A binder for this site on Toxin ParE1/3/4 from Microcella had to deal with two kinds of surface at once. Leucine, valine, isoleucine and methionine side chains on the target's strands and helices lay close to a run of helical carboxylates. Nonpolar surface favors being buried, whereas carboxylates are costly to take out of water unless they find polar partners.

Target sequence: MSGAGRLLRVAAEAKDDLRQLLEWSGTSYGPGARDDYEELIEQAIMALLANPEVQGSRRRDELSRGVRSFHLRGVLRRTVSDPRHALYFRYDDRTLTLLRVLHERQDPRL

Starting nanobody (VHH): EVQLVESGGGLVQAGGSLRLSCVASGITLNSRLHAWYRQPPGNERDWVATISRGEILYADSVKGRFTVSRDNAKNTLYLQMNSLEPEDTATYYCWDLYNQIWGQGTLVTVSS

Everything said here about structures and binding was computed, and none of it was measured. Residues are numbered sequentially along each chain, without an antibody numbering scheme. Each variant was made from, and compared with, the best design so far, called the template. All mutations were in the binder.

## S31Y and T50R

In CDR1, S31 only grazed target E42, while T50 in CDR2 rested against target M46. In the S31Y/T50R variant, the predicted interaction with the target was greatly weakened. No reliable pose emerged. Either larger side chain might have crowded the interface, but their effects could not be separated. The starting design remained the template.

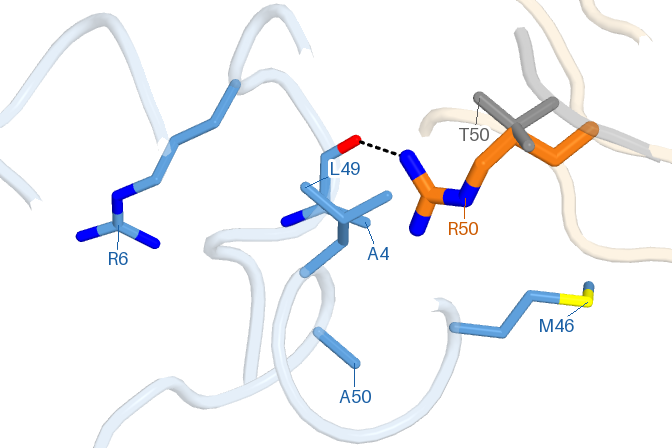
T50R near target R6, M46, L49 and A50, with the old side chain in gray, the new one in orange and target residues in blue. Only one of the repeated predictions is pictured each time, with dashes for its possible hydrogen bonds; the description keeps to bonds found in a majority of the models.

## S52N

S52 in CDR2 also lay against target M46. The call for S52N was that predicted binding went down. Asparagine touched target E42 as well as M46, and binder Y98 gained a hydrogen bond to target E38. These additions did not explain the loss, though a larger polar group may have been awkward to bury here. Serine stayed.

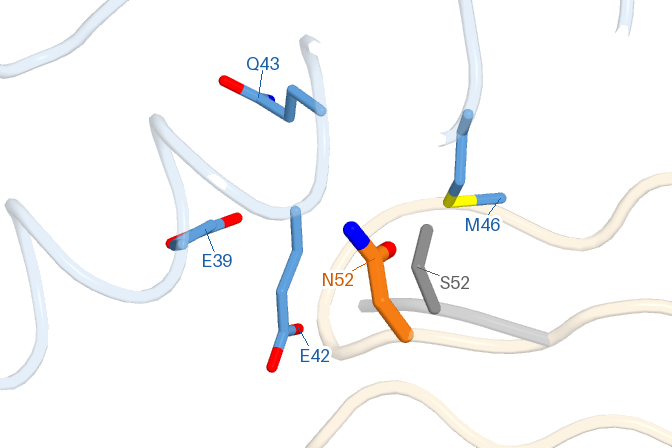
S52N with target E39, E42, Q43 and M46.

## R53K

R53 in CDR2 lay along target E39 and formed a salt bridge with it. The binder bearing R53K was predicted to perform like the template. Lysine kept both the contact and the salt bridge, suggesting that either long, positive side chain could serve this carboxylate. The mutation was not adopted.

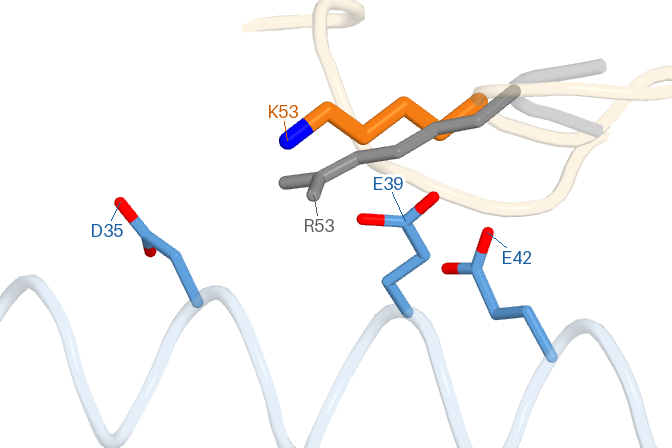
R53K with target D35, E39 and E42.

## L97F

L97 in CDR3 made only glancing contact with target L8, V10 and I45. Variant L97F showed a predicted gain in affinity. Phenylalanine settled against those residues and reached target L18, while binder R53 gained a salt bridge to target E38. The ring probably filled a hydrophobic hollow between strand and helices that leucine had left partly empty. This variant became the template.

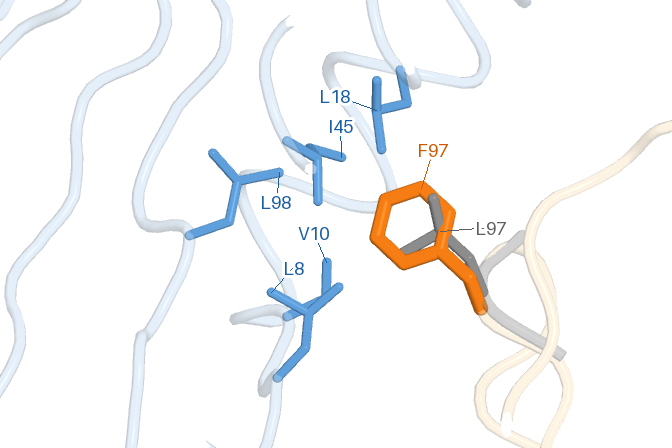
L97F with target L8, V10, L18, I45 and L98.

## F97V

The newly placed F97 sat among target L8, V10, L18 and I45. Predicted binding by the F97V variant trailed far behind the template's. Of those partners, valine kept only L8. Binder Q100 picked up target R9, but binder Y98 lost a hydrogen bond to target E42. Valine was apparently too short to span the hollow, and F97 was retained.

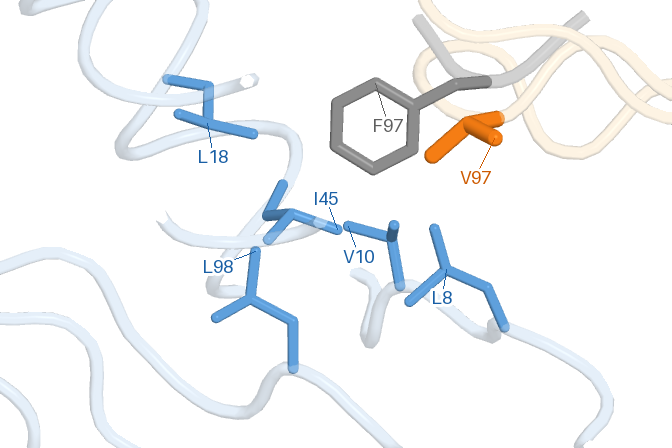
F97V with target L8, V10, L18, I45 and L98.

## R53E

In this template, R53 formed a salt bridge with target E38, lay against E39 and made a backbone hydrogen bond to E42. In the R53E variant, the modelled interaction was weakened. Those contacts gave way to a carboxylate close to target E39, and binder Y98 lost its hydrogen bond to target E42. Repulsion in place of attraction was the likely cause. Arginine stayed.

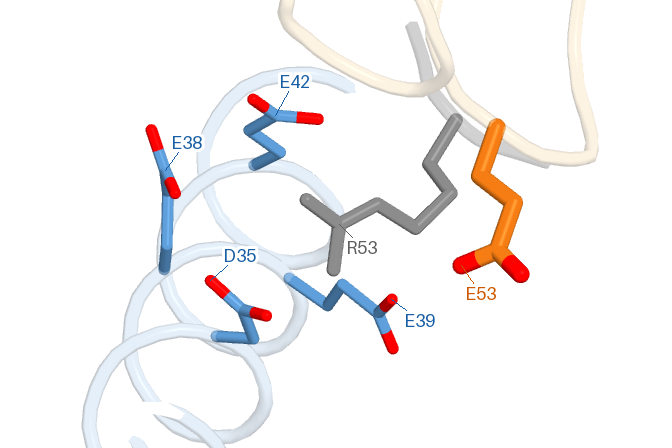
R53E with target D35, E38, E39 and E42.

## S52Y

S52 of CDR2 still rested on target M46. For S52Y, the call was that predicted binding fell sharply. Tyrosine touched target E42, Q43 and M46, but binder L33 lost its backbone hydrogen bond to E42 and binder R53 its salt bridge to target E38. Binder F97 left target L8 and met I41 and E42. The bulky ring seemed to displace its neighbors, and the mutation was dropped.

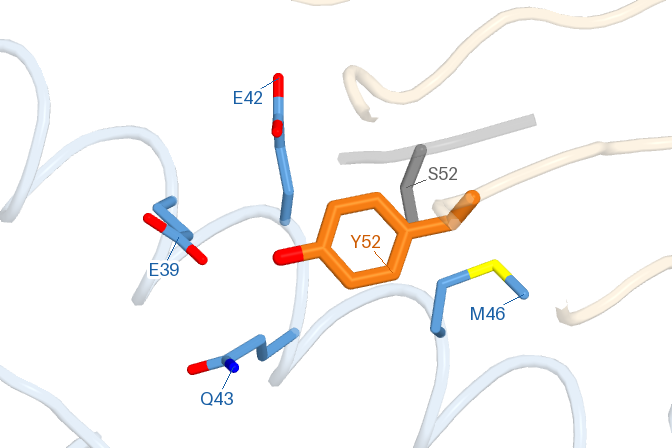
S52Y with target E39, E42, Q43 and M46.

## S31T and L33N

Both mutations lay in CDR1. S31 brushed target E42, while L33 pressed against target E42 and I45 and hydrogen-bonded to E42 through its backbone. The binder bearing S31T/L33N was predicted to underperform the template by a wide margin, and it could not be placed reliably. An amide would be a poor partner for I45, but this pair alone could not show which mutation was responsible. Neither was kept.

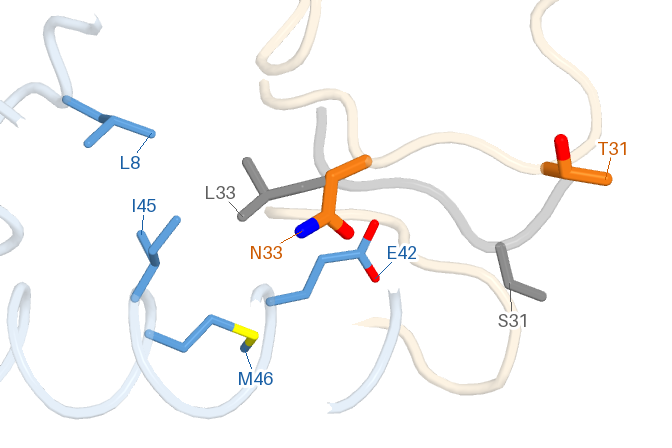
L33N and S31T with target L8, E42, I45 and M46.

## R53P

R53 of CDR2 engaged target E38, E39 and E42. Variant R53P gave a computed loss in affinity. Proline touched E39 and E42 without the salt bridge or backbone hydrogen bond. Binder Y98 also lost its hydrogen bond to target E42, although binder D60 reached target G3. Proline lacks both a charge and a backbone NH, so avoiding repulsion seemed insufficient to match arginine. The template was unchanged.

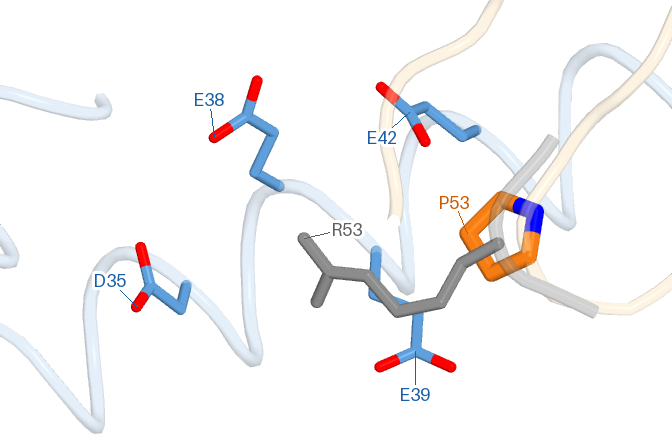
R53P with target D35, E38, E39 and E42.

## Q100E

Q100 in CDR3 touched target V10 and K15. Predicted binding by the Q100E variant resembled that of the template. Glutamate kept V10 but lost K15, forming no salt bridge with it, and binder W95 gained contact with target V10. The added charge apparently found no useful partner, so glutamine stayed.

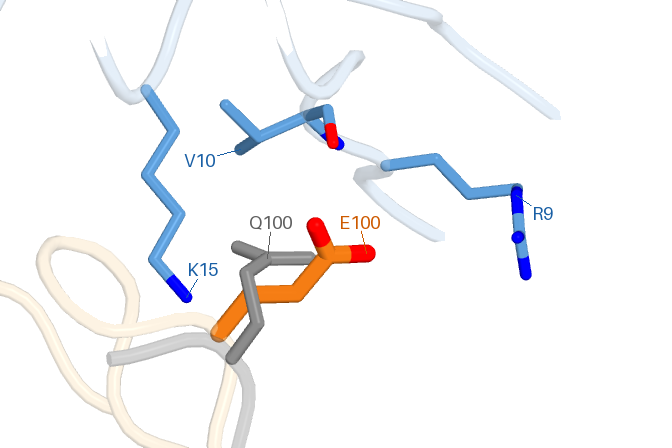
Q100E with target R9, V10 and K15.

## T50H

T50 in CDR2 contacted target M46. In the T50H variant, the predicted interaction was strengthened. Histidine kept M46 and extended to target L49. Its compact, flat ring probably covered more of this nonpolar helix face than threonine could, without the length and permanent charge of the arginine tried earlier alongside S31Y. H50 joined F97 in the new template.

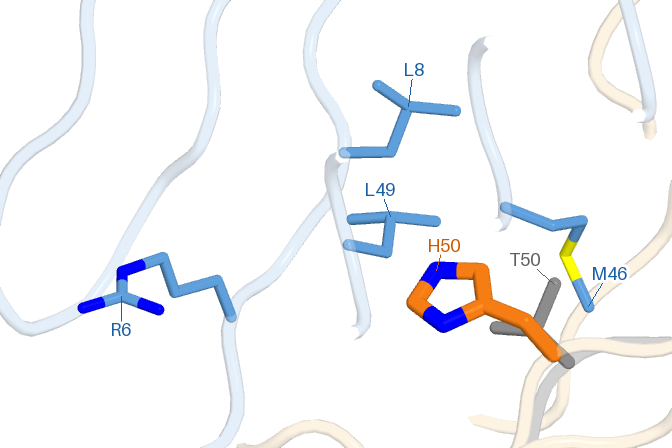
T50H with target R6, L8, M46 and L49.

## F97I

F97 of CDR3 now contacted target L8, V10, L18, I45 and L98. The call for F97I was that predicted binding dropped steeply. Isoleucine held only L8 and V10. Contacts shifted elsewhere too, including loss of the backbone hydrogen bond from binder R45 to target R94. As with valine, hydrophobicity seemed insufficient without the ring's reach and shape. Phenylalanine stayed.

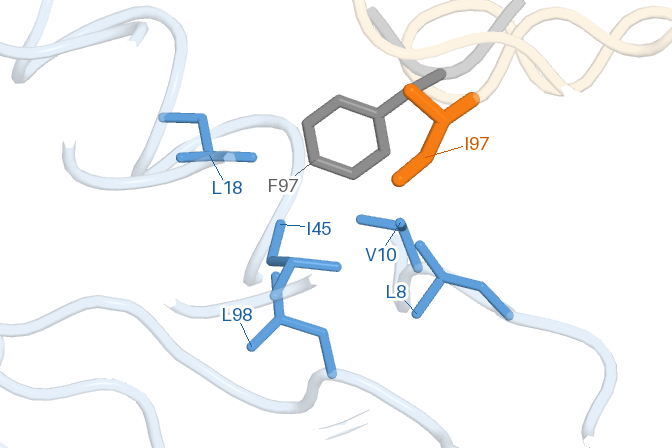
F97I with target L8, V10, L18, I45 and L98.

## L33A

L33 in CDR1 lay against target E42 and I45, with a backbone hydrogen bond to E42. The binder bearing L33A was predicted to fall far short of the template, and no dependable pose was found. Alanine retains the backbone groups, so the result pointed to the leucine side chain, which may have both covered I45 and positioned the loop. Leucine was retained.

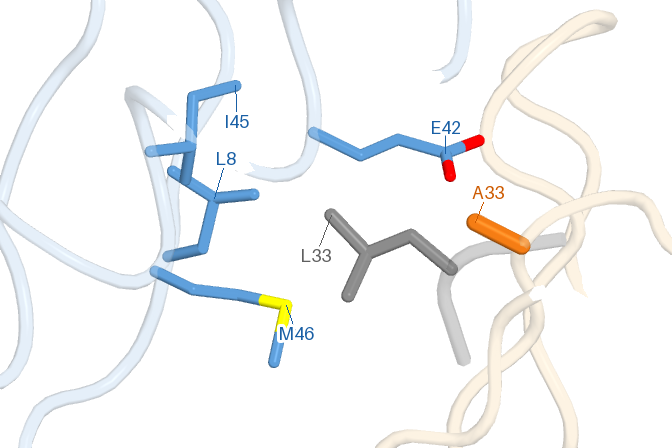
L33A with target L8, E42, I45 and M46.

## F97V and Y98I

In CDR3, F97 filled the hydrophobic hollow, while Y98 lay against target L22, E38 and E42 and hydrogen-bonded to E42. Variant F97V/Y98I showed a large predicted loss in affinity. The pose shifted, with valine touching only target L8 and isoleucine skimming nearby residues. Binder framework residue Y37 moved its hydrogen bond from the backbone of target L8 to that of R6. F97V had already been very damaging alone, so the share due to Y98I was unclear. Both were discarded.

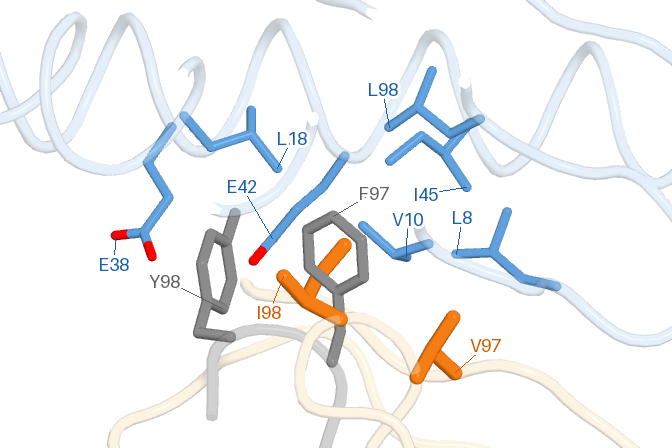
Y98I and F97V with target L8, V10, L18, E38, E42, I45 and L98.

## R53E and L57T

In CDR2 of this template, R53 lay along target E39, and L57 covered target M46, L49 and A50. Predicted binding by the R53E/L57T variant trailed that of the template. Glutamate again sat near the like charge of E39, threonine only brushed M46, and binder Y98 lost contact with target E38. Repulsion and reduced nonpolar coverage were both plausible causes, but L57T was never tested alone. Neither was carried forward.

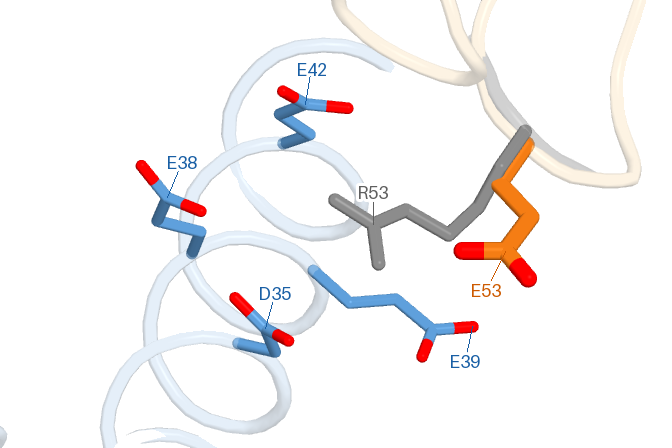
R53E with target D35, E38, E39 and E42.

## R32K

R32 in CDR1 formed a salt bridge with target E38. In the R32K variant, the modelled interaction was preserved. Lysine kept that bridge, and binder R53 gained one to target D35. Either positive group appeared able to serve here. The template kept R32.

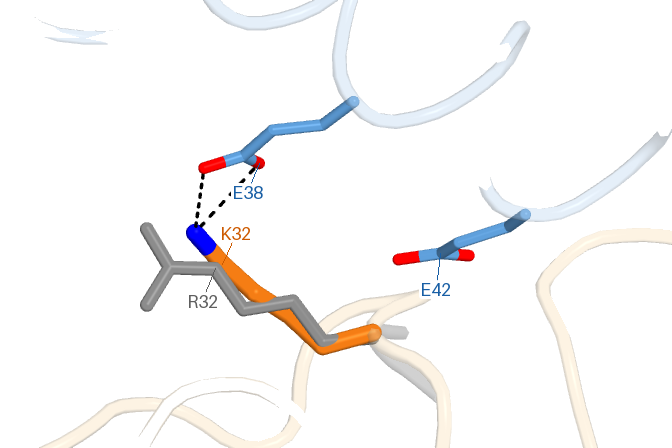
R32K with target E38 and E42.

## F97R

F97 in CDR3 was surrounded by target L8, V10, L18, I45 and L98. For F97R, the call was that predicted binding went far down. The model could not settle on a pose. Arginine has ample length, but it would probably have buried a charge among nonpolar side chains that could not compensate for the lost water. Phenylalanine remained.

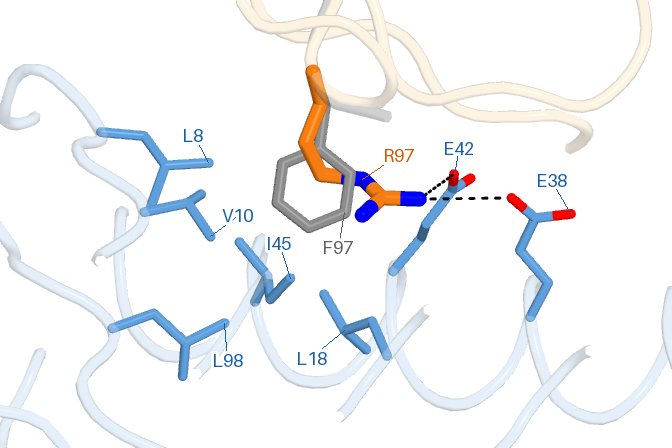
F97R with target L8, V10, L18, E38, E42, I45 and L98.

## R53K and Y98W

R53 in CDR2 rested on target E39, while Y98 in CDR3 touched target L22, E38 and E42 and hydrogen-bonded to E42. The binder bearing R53K/Y98W was predicted to outperform the template. Lysine formed a salt bridge with E39. Tryptophan retained the tyrosine's contacts, including a hydrogen bond to E42, and added target L18 and I41. Binder R32 also gained a salt bridge to E42.

An indole offers a broad nonpolar face and an NH donor, which suits a boundary between hydrophobic and acidic residues. R53K had been neutral in an earlier template, making Y98W the likelier source of the gain, though it was not isolated. Both mutations were kept.

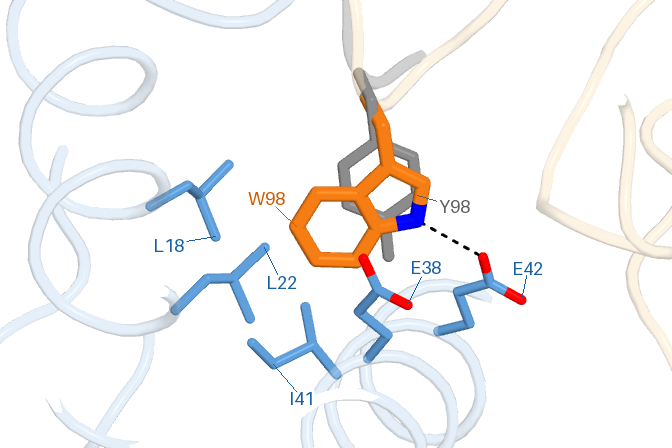
Y98W with target L18, L22, E38, I41 and E42.

## The resulting design

The best design overall carried T50H, R53K, L97F and Y98W. It was predicted to bind far better than the starting nanobody, and its interface was modelled with confidence.

Final sequence: EVQLVESGGGLVQAGGSLRLSCVASGITLNSRLHAWYRQPPGNERDWVAHISKGEILYADSVKGRFTVSRDNAKNTLYLQMNSLEPEDTATYYCWDFWNQIWGQGTLVTVSS

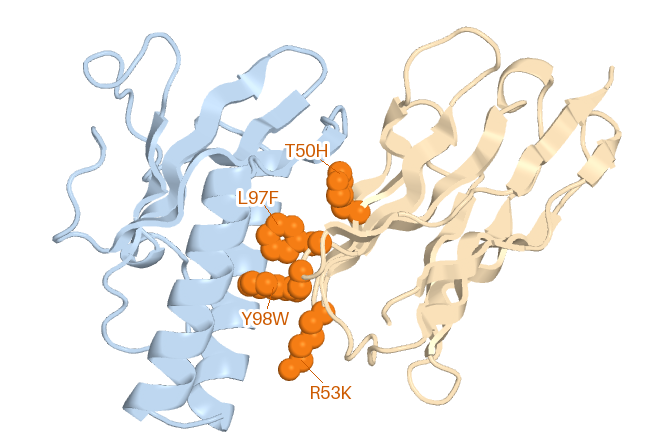
The whole final complex, with the target in pale blue, the binder in pale orange and side chains that differ from the start as orange spheres.

## What the target wanted from a binder

The predictions favored a nonpolar core built on binder F97, in the hollow lined by target L8, V10, L18 and I45, and binder L33, against target E42 and I45. Beside them, they favored a large aromatic with a hydrogen-bond donor at binder position 98, linking target L18, L22 and I41 to E42. Binder H50 and L57 covered target M46 and L49, with a small serine preferred at position 52.

Arginine or lysine suited binder positions 32 and 53, facing target E38, E39 and E42. Binder framework residues Y37 and W47 lay along the target's N-terminal segment, and E44, R45 and D46 engaged target R94, but none of these was varied.

The predictions argued against smaller aliphatic or charged side chains at binder position 97, trimming L33, enlarging S52, and placing glutamate or proline at position 53.